The target is diphthamide biosynthesis protein 3 from Saccharomycetales: MVLYDEIDLEDMSFDSESNTFFYPCPCGDQFQVSVDKLMDDSADMHIAACPNCGLEVSVRFEPDYLYELTGRQPEAQSVPEEVYV

The starting binder is an antibody Fv, numbered sequentially along each chain: VH: EVQLQESGPSLVKPSQTLSLTCSVTGDSSSAGVLSWIRKFPGNKLEYMGYILFDDTIYYHPSLKSRISITRDTSKNQHYLQLSSVTTEDTATYYCANPNGLYWGEGTLVTVSA VL: DIVLTQSPATLSVTPGDSVSLSCRASQSVSSYLHWYQQKSHESPRLLIKYASQSLSGIPSRFSGSGSGTDFTLSINSVETEDFGMYFCQQSDSKPLTFGGGTKLEIK

Modelled complex:
């Protein structure tokens, strides 16, 4: 089992039509992970896989960044409005 | 589905070069990436190295002076060469996809005088 | 090099027992730890990746837990086809290393 790299979600390209993040793979294809996969995960680790060569990268992200890109509003009153730069 | 098959001689003499081929077939075109793993007598596994699609290569440091991992993408084949073998190189040799999901059947190579 | 120490070396059980296999790393590997099964005359089979992530086609009785240095593979209600060798492997640091294995055998 080989992990190719650890990347930040902010460095991936987002496609709003497929709700999928992309990152260049050395094989010429792209690592990909859907918003649904990032949100429907009980594990501490999120993985983007390349469909051509099967390499994998781990993806780090802030939940707030994911919500800003998907157009979903912040949840619950226990998450107060915050100022981000 | 990806299918992997190791091939090569099962008996090699000390000081010779061990040479194995891994043939990649099936639905995936991921023949550009491969790992080599060996299992010694006594159930000890060693991750020997891998090659990636951009020709990035990793070798286990203990093997670096003797190992070569190469490929021919036109034939969907990968090659392992291990020079100057001793009886300590007797093992079952596997090729595998770096994501760990697909393994060859393995081939036993015995190094004996 | 990161040394992975698996314990016990051999675990003798009756089918239907639930068991836990341990893998301890000499330094933190975060969650970059993977579990394999290898039965006699077969190739290794990936069971769990990234400490706890399940895989398609792997029976749900297999589960993984842990992070850092201490990892556990759990098998709920061992079946006769589960006997064989179990290995952990880390992908945090080079060289990539395997544990020494645990043999799961019938009592």
């Amino acid at each position: 089992m080989v992990l190719y790299d650890e990347i930040d979600l902010e460095d991936m390209s987002f496609d709003s039509e497929s709700n999928t993040f992309f990152y260049p793979c050395p094989c010429g294809d792209q690592f990909q992970v859907s918003v649904d996969k990032l949100m429907d995960d009980s594990a501490d680790m999120h993985i983007a896989a390349c469909p051509n060569c099967g390499l994998e990268v781990s993806v780090r992200f802030e939940p707030d960044y994911l919500y800003e890109l998907t157009g979903r509003q912040p949840e619950a009153q226990s998450v107060p409005e915050e100022v981000y730069v | 589905e990806v299918q992997l098959q190791e091939s090569g001689p099962s008996l090699v003499k000390p000081s010779q070069t061990l040479s194995l081929t891994c043939s990649v077939t099936g639905d995936s075109s991921s023949a550009g990436v491969l790992s080599w793993i060996r299992k010694f007598p006594g159930n000890k596994l060693e991750y020997m190295g891998y090659i990636l699609f951009d020709d990035t290569i990793y070798y286990h440091p203990s093997l670096k002076s003797r190992i070569s991992i190469t490929r021919d993408t036109s034939k969907n084949q990968h090659y392992l060469q291990l020079s100057s073998v001793t009886t300590e190189d007797t093992a079952t040799y596997y090729c595998a996809n770096p994501n760990g999901l697909y393994w060859g059947e393995g081939t036993l190579v015995t190094v004996s005088a | 090099d990161i040394v992975l120490t698996q314990s016990p070396a051999t675990l003798s059980v009756t089918p239907g027992d639930s068991v836990s296999l341990s893998c301890r790393a000499s330094q933190s590997v975060s969650s970059y730890l993977h579990w394999y099964q290898q039965k006699s005359h077969e190739s290794p089979r990936l069971l769990i990746k990234y400490a706890s992530q399940s895989l398609s086609g792997i029976p749900s009785r297999f589960s993984g837990s842990g992070s850092g240095t201490d990892f556990t593979l759990s098998i709920n209600s061992v079946e006769t086809e589960d006997f064989g060798m179990y290995f952990c492997q880390q992908s945090d640091s080079k060289p990539l290393t395997f544990g020494g294995g645990t043999k799961l055998e019938i009592k």

The site is mostly loop, with some strand. The target's N-terminal Met1 and Val2 lie between the antibody's two chains. The heavy chain also meets the target's Tyr4, Pro26, Cys27, Gly54 and Leu55, while the light chain covers Leu3, Glu6, Met45, Ile47, Glu56 and Ser58. All structures and effects here are model predictions, untested by experiment. Each mutant is compared with the parent, meaning the best design so far.

If we introduce heavy-chain S29V and F53L, we see about the same predicted binding. Ser29 in CDR-H1 only grazes the target's Asn52, so valine gives up little by losing touch. In CDR-H2, leucine rests against the target's Cys27 as phenylalanine did, suggesting that this contact needs no aromatic ring. The parent stays.

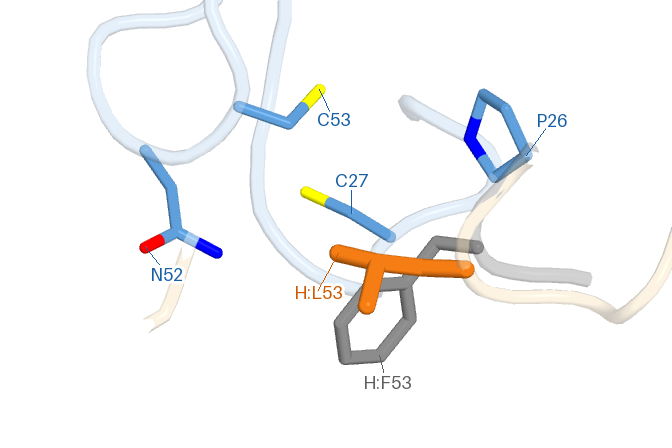
Heavy-chain F53L near the target's Pro26, Cys27, Asn52 and Cys53, with the old side chain gray, the new one orange and target residues blue. The close-ups each come from a single predicted structure, whose polar contacts are dashed; a bond that most other predictions lack is treated as absent in the text.

Summary for heavy-chain F53Y with light-chain K49Q and Y50G: a large predicted setback. No reliable complex emerges. In the parent, light-chain Lys49 forms a salt bridge with the target's Glu56, and Tyr50 hydrogen-bonds to that glutamate while covering Met1, Leu3, Met45 and Ile47. Removing both charge and ring probably costs more than adding a hydroxyl beside Cys27, though the effects cannot be separated.

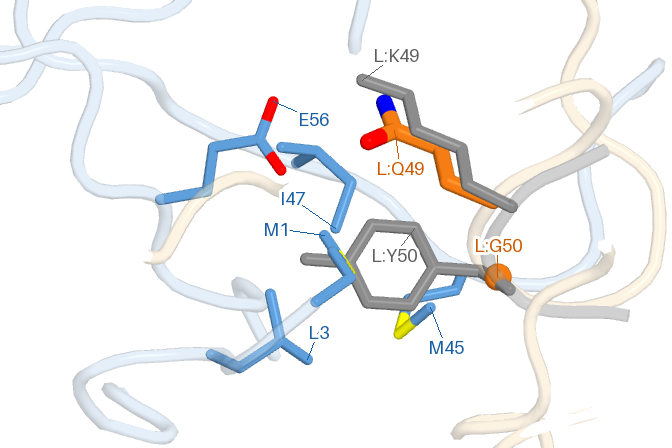
Light-chain Y50G and K49Q with the target's Met1, Leu3, Met45, Ile47 and Glu56.

Heavy-chain N99K with light-chain Y32R leaves a far weaker predicted binder. Again the model cannot place it with confidence. The parent's Asn99, in CDR-H3, hydrogen-bonds to the backbone of the target's Gly54. Its Tyr32, in CDR-L1, lies against Leu3 and Met45 and hydrogen-bonds to Glu6 and Ser58. Long, charged replacements may fit poorly in these partly nonpolar surroundings.

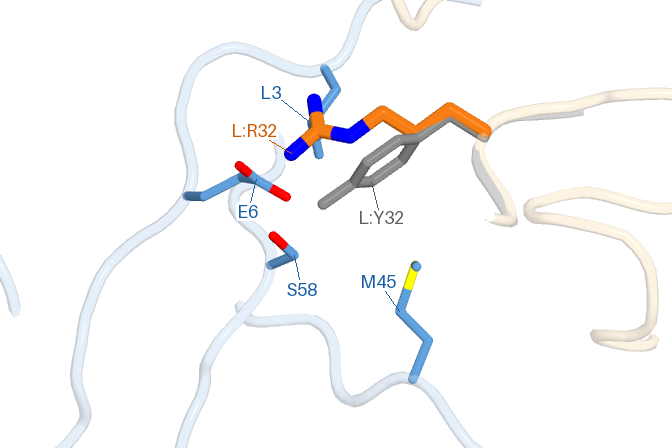
Light-chain Y32R, overlaid on the parent's pose, with the target's Leu3, Glu6, Met45 and Ser58.

Relative to the parent, heavy-chain Y50D with light-chain S31Y is predicted to disfavor complex formation. The antibody docks differently. Heavy-chain Tyr50 had covered the target's Val2, whereas aspartate finds no lasting partner, and light-chain position 31 moves from the edge of Met45 to brush Val79. A carboxylate is plausibly a poor substitute for a ring beside valine.

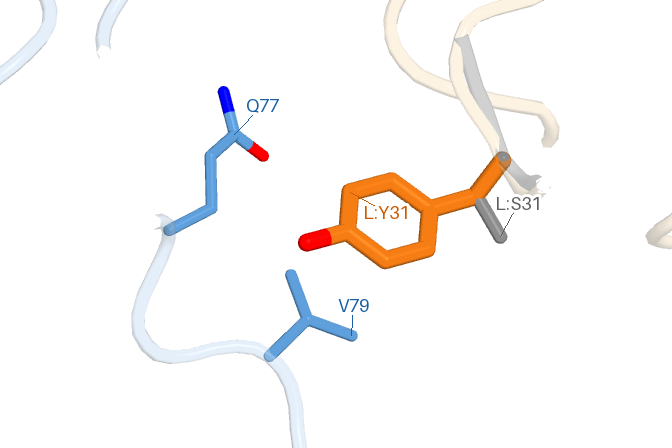
Light-chain S31Y near the target's Gln77 and Val79, with the parent overlaid on the new pose.

If we introduce heavy-chain V33A and L52F, we see tighter predicted binding. Alanine gives up only a glancing contact with the target's Cys53. Phenylalanine keeps leucine's contacts with Tyr4 and Leu55 and also reaches Val2, which heavy-chain Tyr47 and Pro98 release. Nearby, heavy-chain Phe53 gains Leu55 and Asp54 hydrogen-bonds to Tyr4. The larger ring may fill this hydrophobic patch better, though V33A could contribute. This mutant becomes the parent.

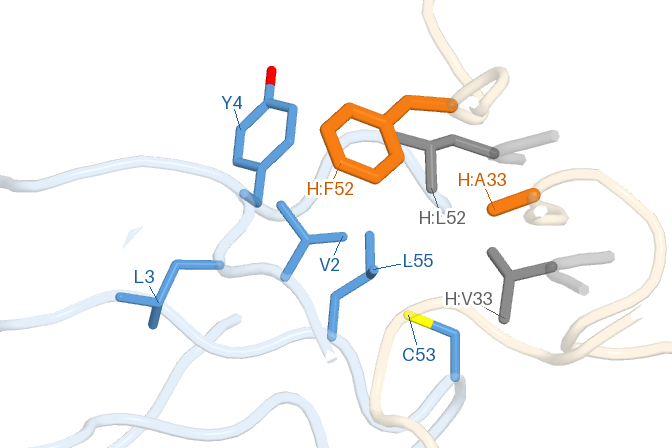
Heavy-chain L52F and V33A with the target's Val2, Leu3, Tyr4, Cys53 and Leu55.

Summary for heavy-chain S29V and P98I: a predicted setback. In this parent, Ser29 hydrogen-bonds to the backbone of the target's Asn52; valine touches Asn52 and Cys53 but loses that bond. Isoleucine keeps proline's backbone bond to Val2 and adds packing there, while heavy-chain Phe52 and light-chain Leu96 lose Val2. S29V was tolerated earlier, so either its bond now matters or isoleucine unsettles its neighbors.

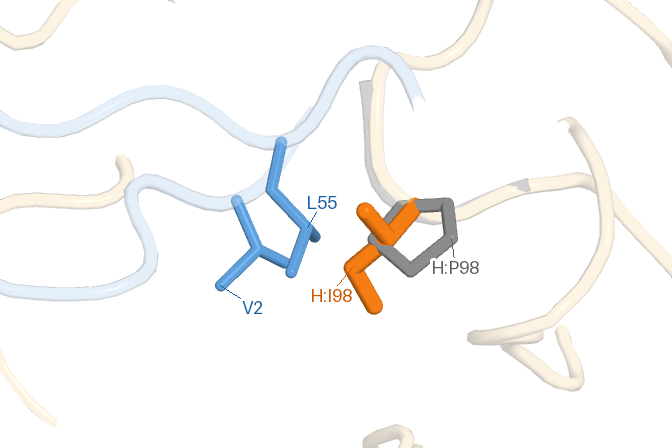
Heavy-chain P98I with the target's Val2 and Leu55.

Heavy-chain S30R with F53I leaves a weaker predicted binder. Arginine settles against the target's Cys53, which serine merely skimmed. Isoleucine retains Cys27, Cys53 and Leu55 but loses phenylalanine's contact with Pro26, and heavy-chain Asn99 no longer packs against Gly54. Thinner packing across these loops may explain the decline.

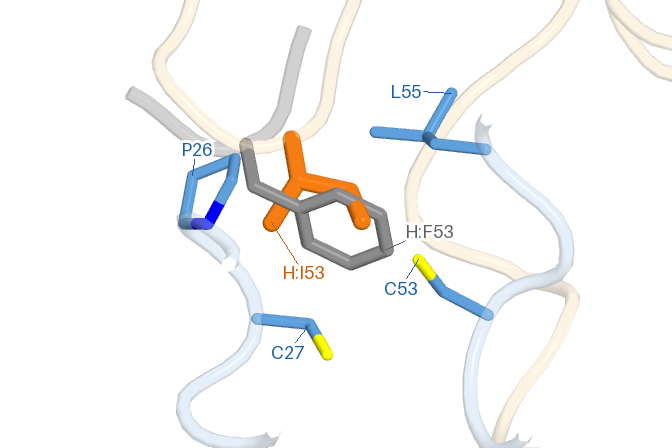
Heavy-chain F53I with the target's Pro26, Cys27, Cys53 and Leu55.

Relative to the parent, heavy-chain F52I with light-chain Y32Q seems to leave predicted complex formation unaffected. Isoleucine holds the target's Tyr4 and Leu55, while heavy-chain Tyr47 and Pro98 take over at Val2. Glutamine keeps the Glu6 hydrogen bond and the Met45 contact but loses Leu3 and Ser58. Neither ring appears indispensable, although the parent stays.

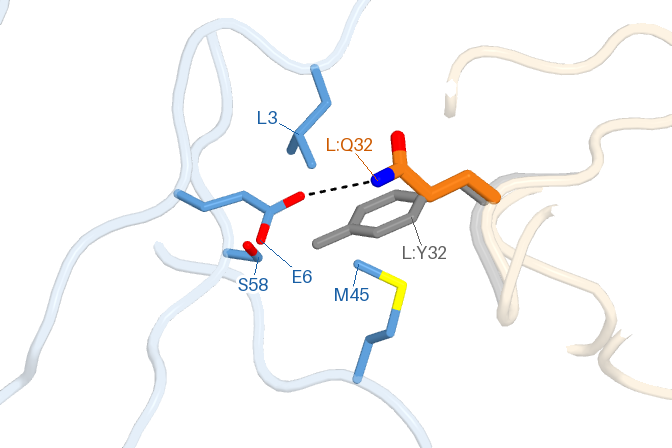
Light-chain Y32Q with the target's Leu3, Glu6, Met45 and Ser58.

If we introduce heavy-chain P98L and light-chain S31G, we see steady predicted binding. Leucine preserves the backbone bond to the target's Val2 and lies against Val2 and Leu55. Glycine largely lets go of Met45, and heavy-chain Asp54 loses Tyr4. Gains and losses may cancel, and a backbone bond can evidently survive a change of side chain. Neither mutation is kept.

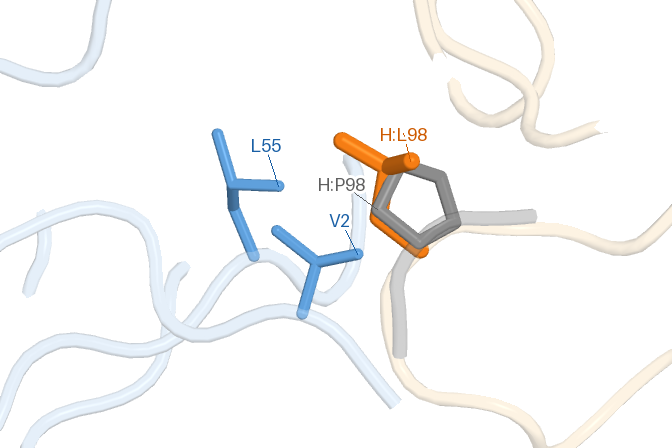
Heavy-chain P98L with the target's Val2 and Leu55.

Summary for heavy-chain S30R, A31L and F53I: a predicted improvement. Arg30 now hydrogen-bonds to the backbone of the target's Pro51 and lies along Asn52, which Ser29 releases. Ile53 covers Pro26 and Cys27. New backbone-to-backbone bonds join heavy-chain Gly32 to Cys53 and Pro98 to Met1.

S30R and F53I fared worse without A31L, so leucine makes the difference in this combination. Yet it hardly touches the target, only grazing Cys53. It probably acts indirectly, by shifting how CDR-H1 sits. All three mutations pass into the new parent.

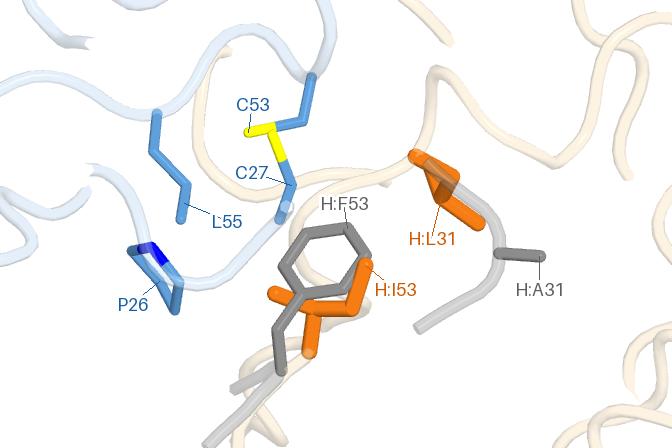
Heavy-chain F53I and A31L with the target's Pro26, Cys27, Cys53 and Leu55.

Heavy-chain D54P with light-chain S31K leaves a much weaker predicted binder. Lysine keeps the target's Met45 and gains a salt bridge to Asp44. Proline, however, loses aspartate's hydrogen bond and packing with Tyr4, and most of its contact with Pro26. The newly gained bonds to Pro51, Cys53 and Met1 also vanish. Proline may distort CDR-H2; whatever the cause, the salt bridge does not compensate.

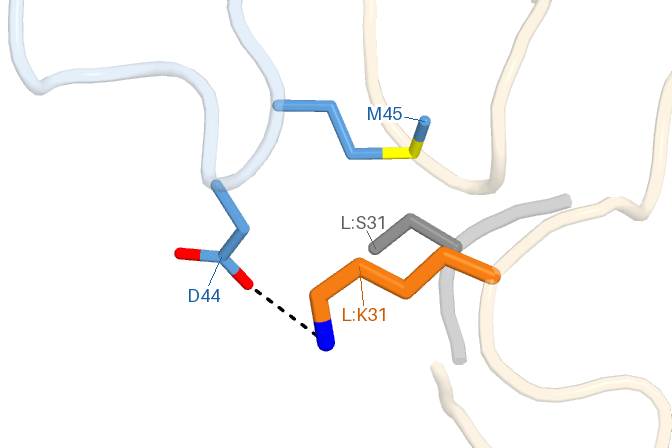
Light-chain S31K with the target's Asp44 and Met45.

Relative to the parent, heavy-chain N99P with light-chain Y50N is predicted to strongly disfavor complex formation. No dependable docking is found. Proline lacks the amide with which Asn99 can bond to the target's Gly54, and asparagine is probably too small and polar to replace Tyr50 over Met1, Leu3, Met45 and Ile47. Both positions featured in earlier steep declines, though neither is changed alone.

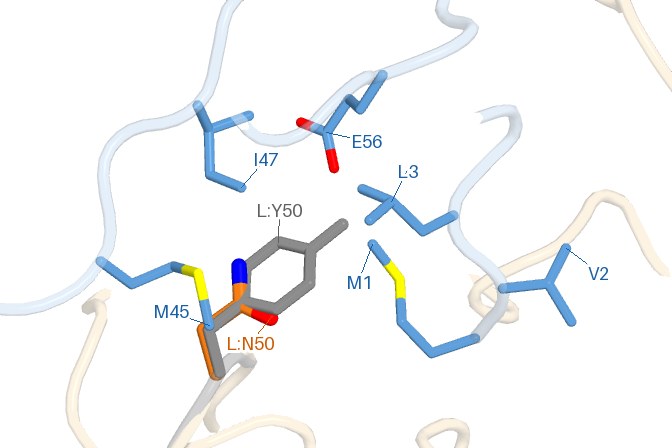
Light-chain Y50N, overlaid on the parent's pose, with the target's Met1, Val2, Leu3, Met45, Ile47 and Glu56.

If we introduce light-chain H34W and S91M, we see far looser predicted binding. The model settles on no trustworthy arrangement. In the parent, His34 sits against the target's Met1, and Ser91 lightly touches Met1 and Val2. Both replacements are bulkier and probably crowd the pocket that receives the N-terminus.

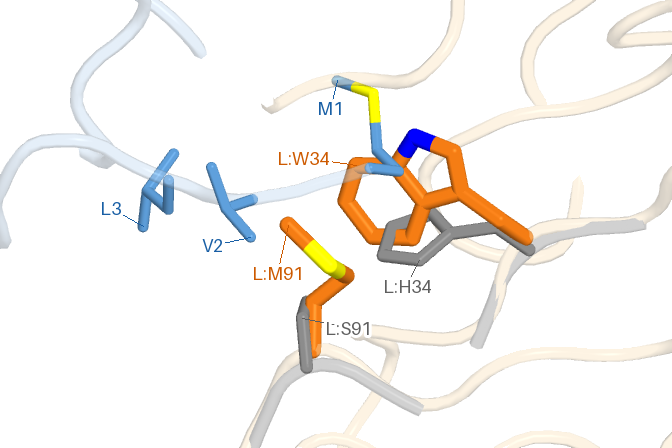
Light-chain S91M and H34W, overlaid on the parent's pose, with the target's Met1, Val2 and Leu3.

Summary for heavy-chain R30G and A33P: a predicted setback. Glycine loses arginine's contacts with the target's Pro51 and Asn52. Proline engages Cys53 and Leu55 more than alanine did, but the backbone bonds from heavy-chain Gly32 to Cys53 and Pro98 to Met1 disappear. The extra packing seems a poor trade for a well-seated CDR-H1.

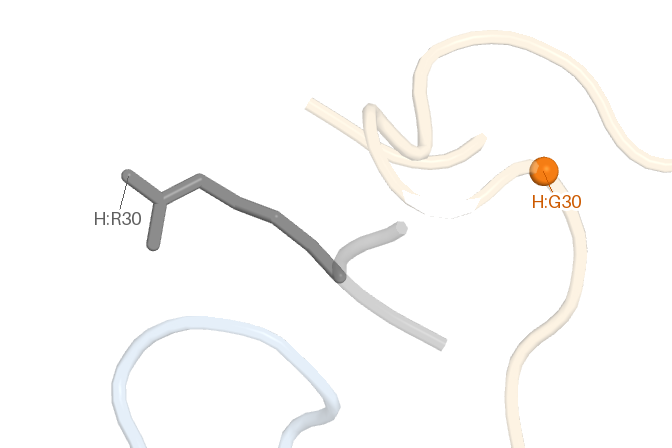
Heavy-chain R30G, with the parent overlaid on the new pose and no target residue close enough to draw.

Heavy-chain Y50L and F52Q with light-chain S31D leave a far weaker predicted binder. The antibody shifts to another site: both heavy-chain positions abandon the patch formed by the target's Val2, Tyr4 and Leu55 for Gly71, and Asp31 leaves Met45 to skim Ala76 and Gln77. Losing both rings probably weakens the hydrophobic anchor, and aspartate may also be repelled by the target's Asp44.

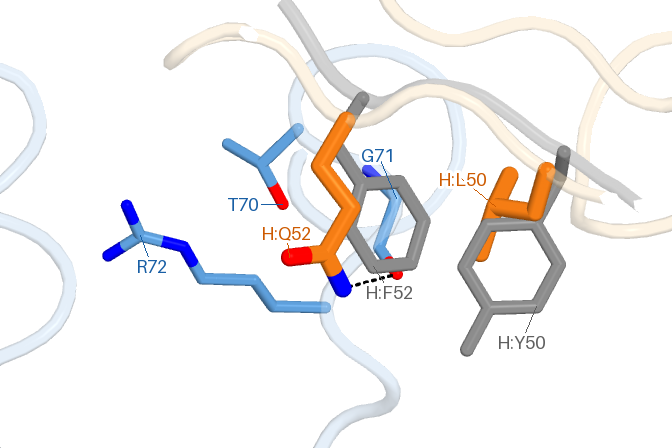
Heavy-chain F52Q and Y50L near the target's Thr70, Gly71 and Arg72, with the parent overlaid on the new pose.

Relative to the parent, heavy-chain L101G with light-chain S30K is predicted to favor complex formation. Lysine reaches the target's Asp44, where serine had no steady contact. The charges are complementary, although no salt bridge is seen. Heavy-chain position 101 has no steady contact before or after, so any effect of glycine is presumably indirect. Light-chain Tyr50 gains packing with Glu56 and Leu96 with Val2, but the light chain's hydrogen bonds to Glu6 and Met45 are lost, so contacts explain the gain only partly. Both mutations are kept.

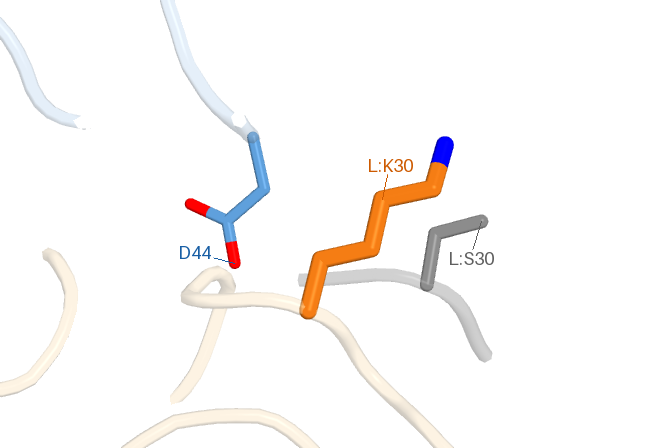
Light-chain S30K with the target's Asp44.

This mutant is the best overall, with a confidently modelled interface and far better predicted binding than the start. It carries heavy-chain S30R, A31L, V33A, L52F, F53I and L101G, plus light-chain S30K: VH: EVQLQESGPSLVKPSQTLSLTCSVTGDSSRLGALSWIRKFPGNKLEYMGYIFIDDTIYYHPSLKSRISITRDTSKNQHYLQLSSVTTEDTATYYCANPNGGYWGEGTLVTVSA VL: DIVLTQSPATLSVTPGDSVSLSCRASQSVKSYLHWYQQKSHESPRLLIKYASQSLSGIPSRFSGSGSGTDFTLSINSVETEDFGMYFCQQSDSKPLTFGGGTKLEIK

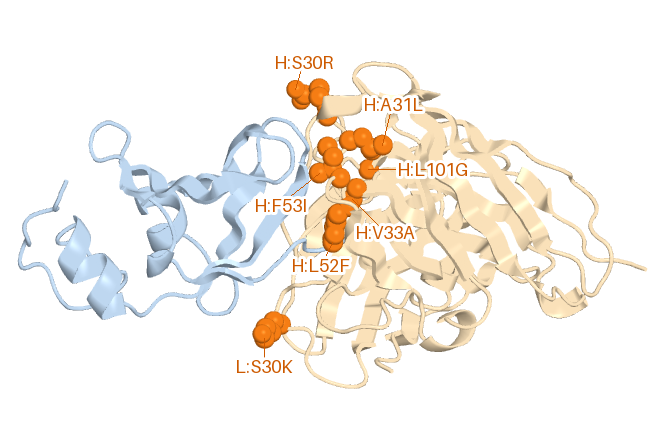
The whole final complex, with the target pale blue, the binder pale orange and side chains that differ from the start as orange spheres.

The predictions favor a snug pocket for the target's N-terminus. Light-chain His34, Tyr36, Leu46 and Gln89 surround Met1, and heavy-chain Pro98 and Asn99 bond to the N-terminal backbone, with Asn99 also reaching Gly54. The target's Val2, Tyr4 and Leu55 suit an aromatic residue at heavy-chain 50 and a large hydrophobe at 52, with Asp54 bonding to Tyr4. Pro26 and Cys27 accept an aliphatic or aromatic hydrophobe at heavy-chain 53, while the loop from Pro51 to Cys53 favors hydrogen bonds to its backbone from CDR-H1, where Arg30 works in company with Leu31.

On the light chain, the predictions favor Tyr50 over the target's methionines and Ile47, Lys49 paired with Glu56, tyrosine or glutamine at 32, and possibly lysine at 30 near Asp44. They argue against crowding Met1, shrinking light-chain Tyr50, making the heavy chain's hydrophobic patch polar, or placing proline at heavy-chain 33, 54 or 99. Because the mutations come in groups, these preferences are inferences about individual positions.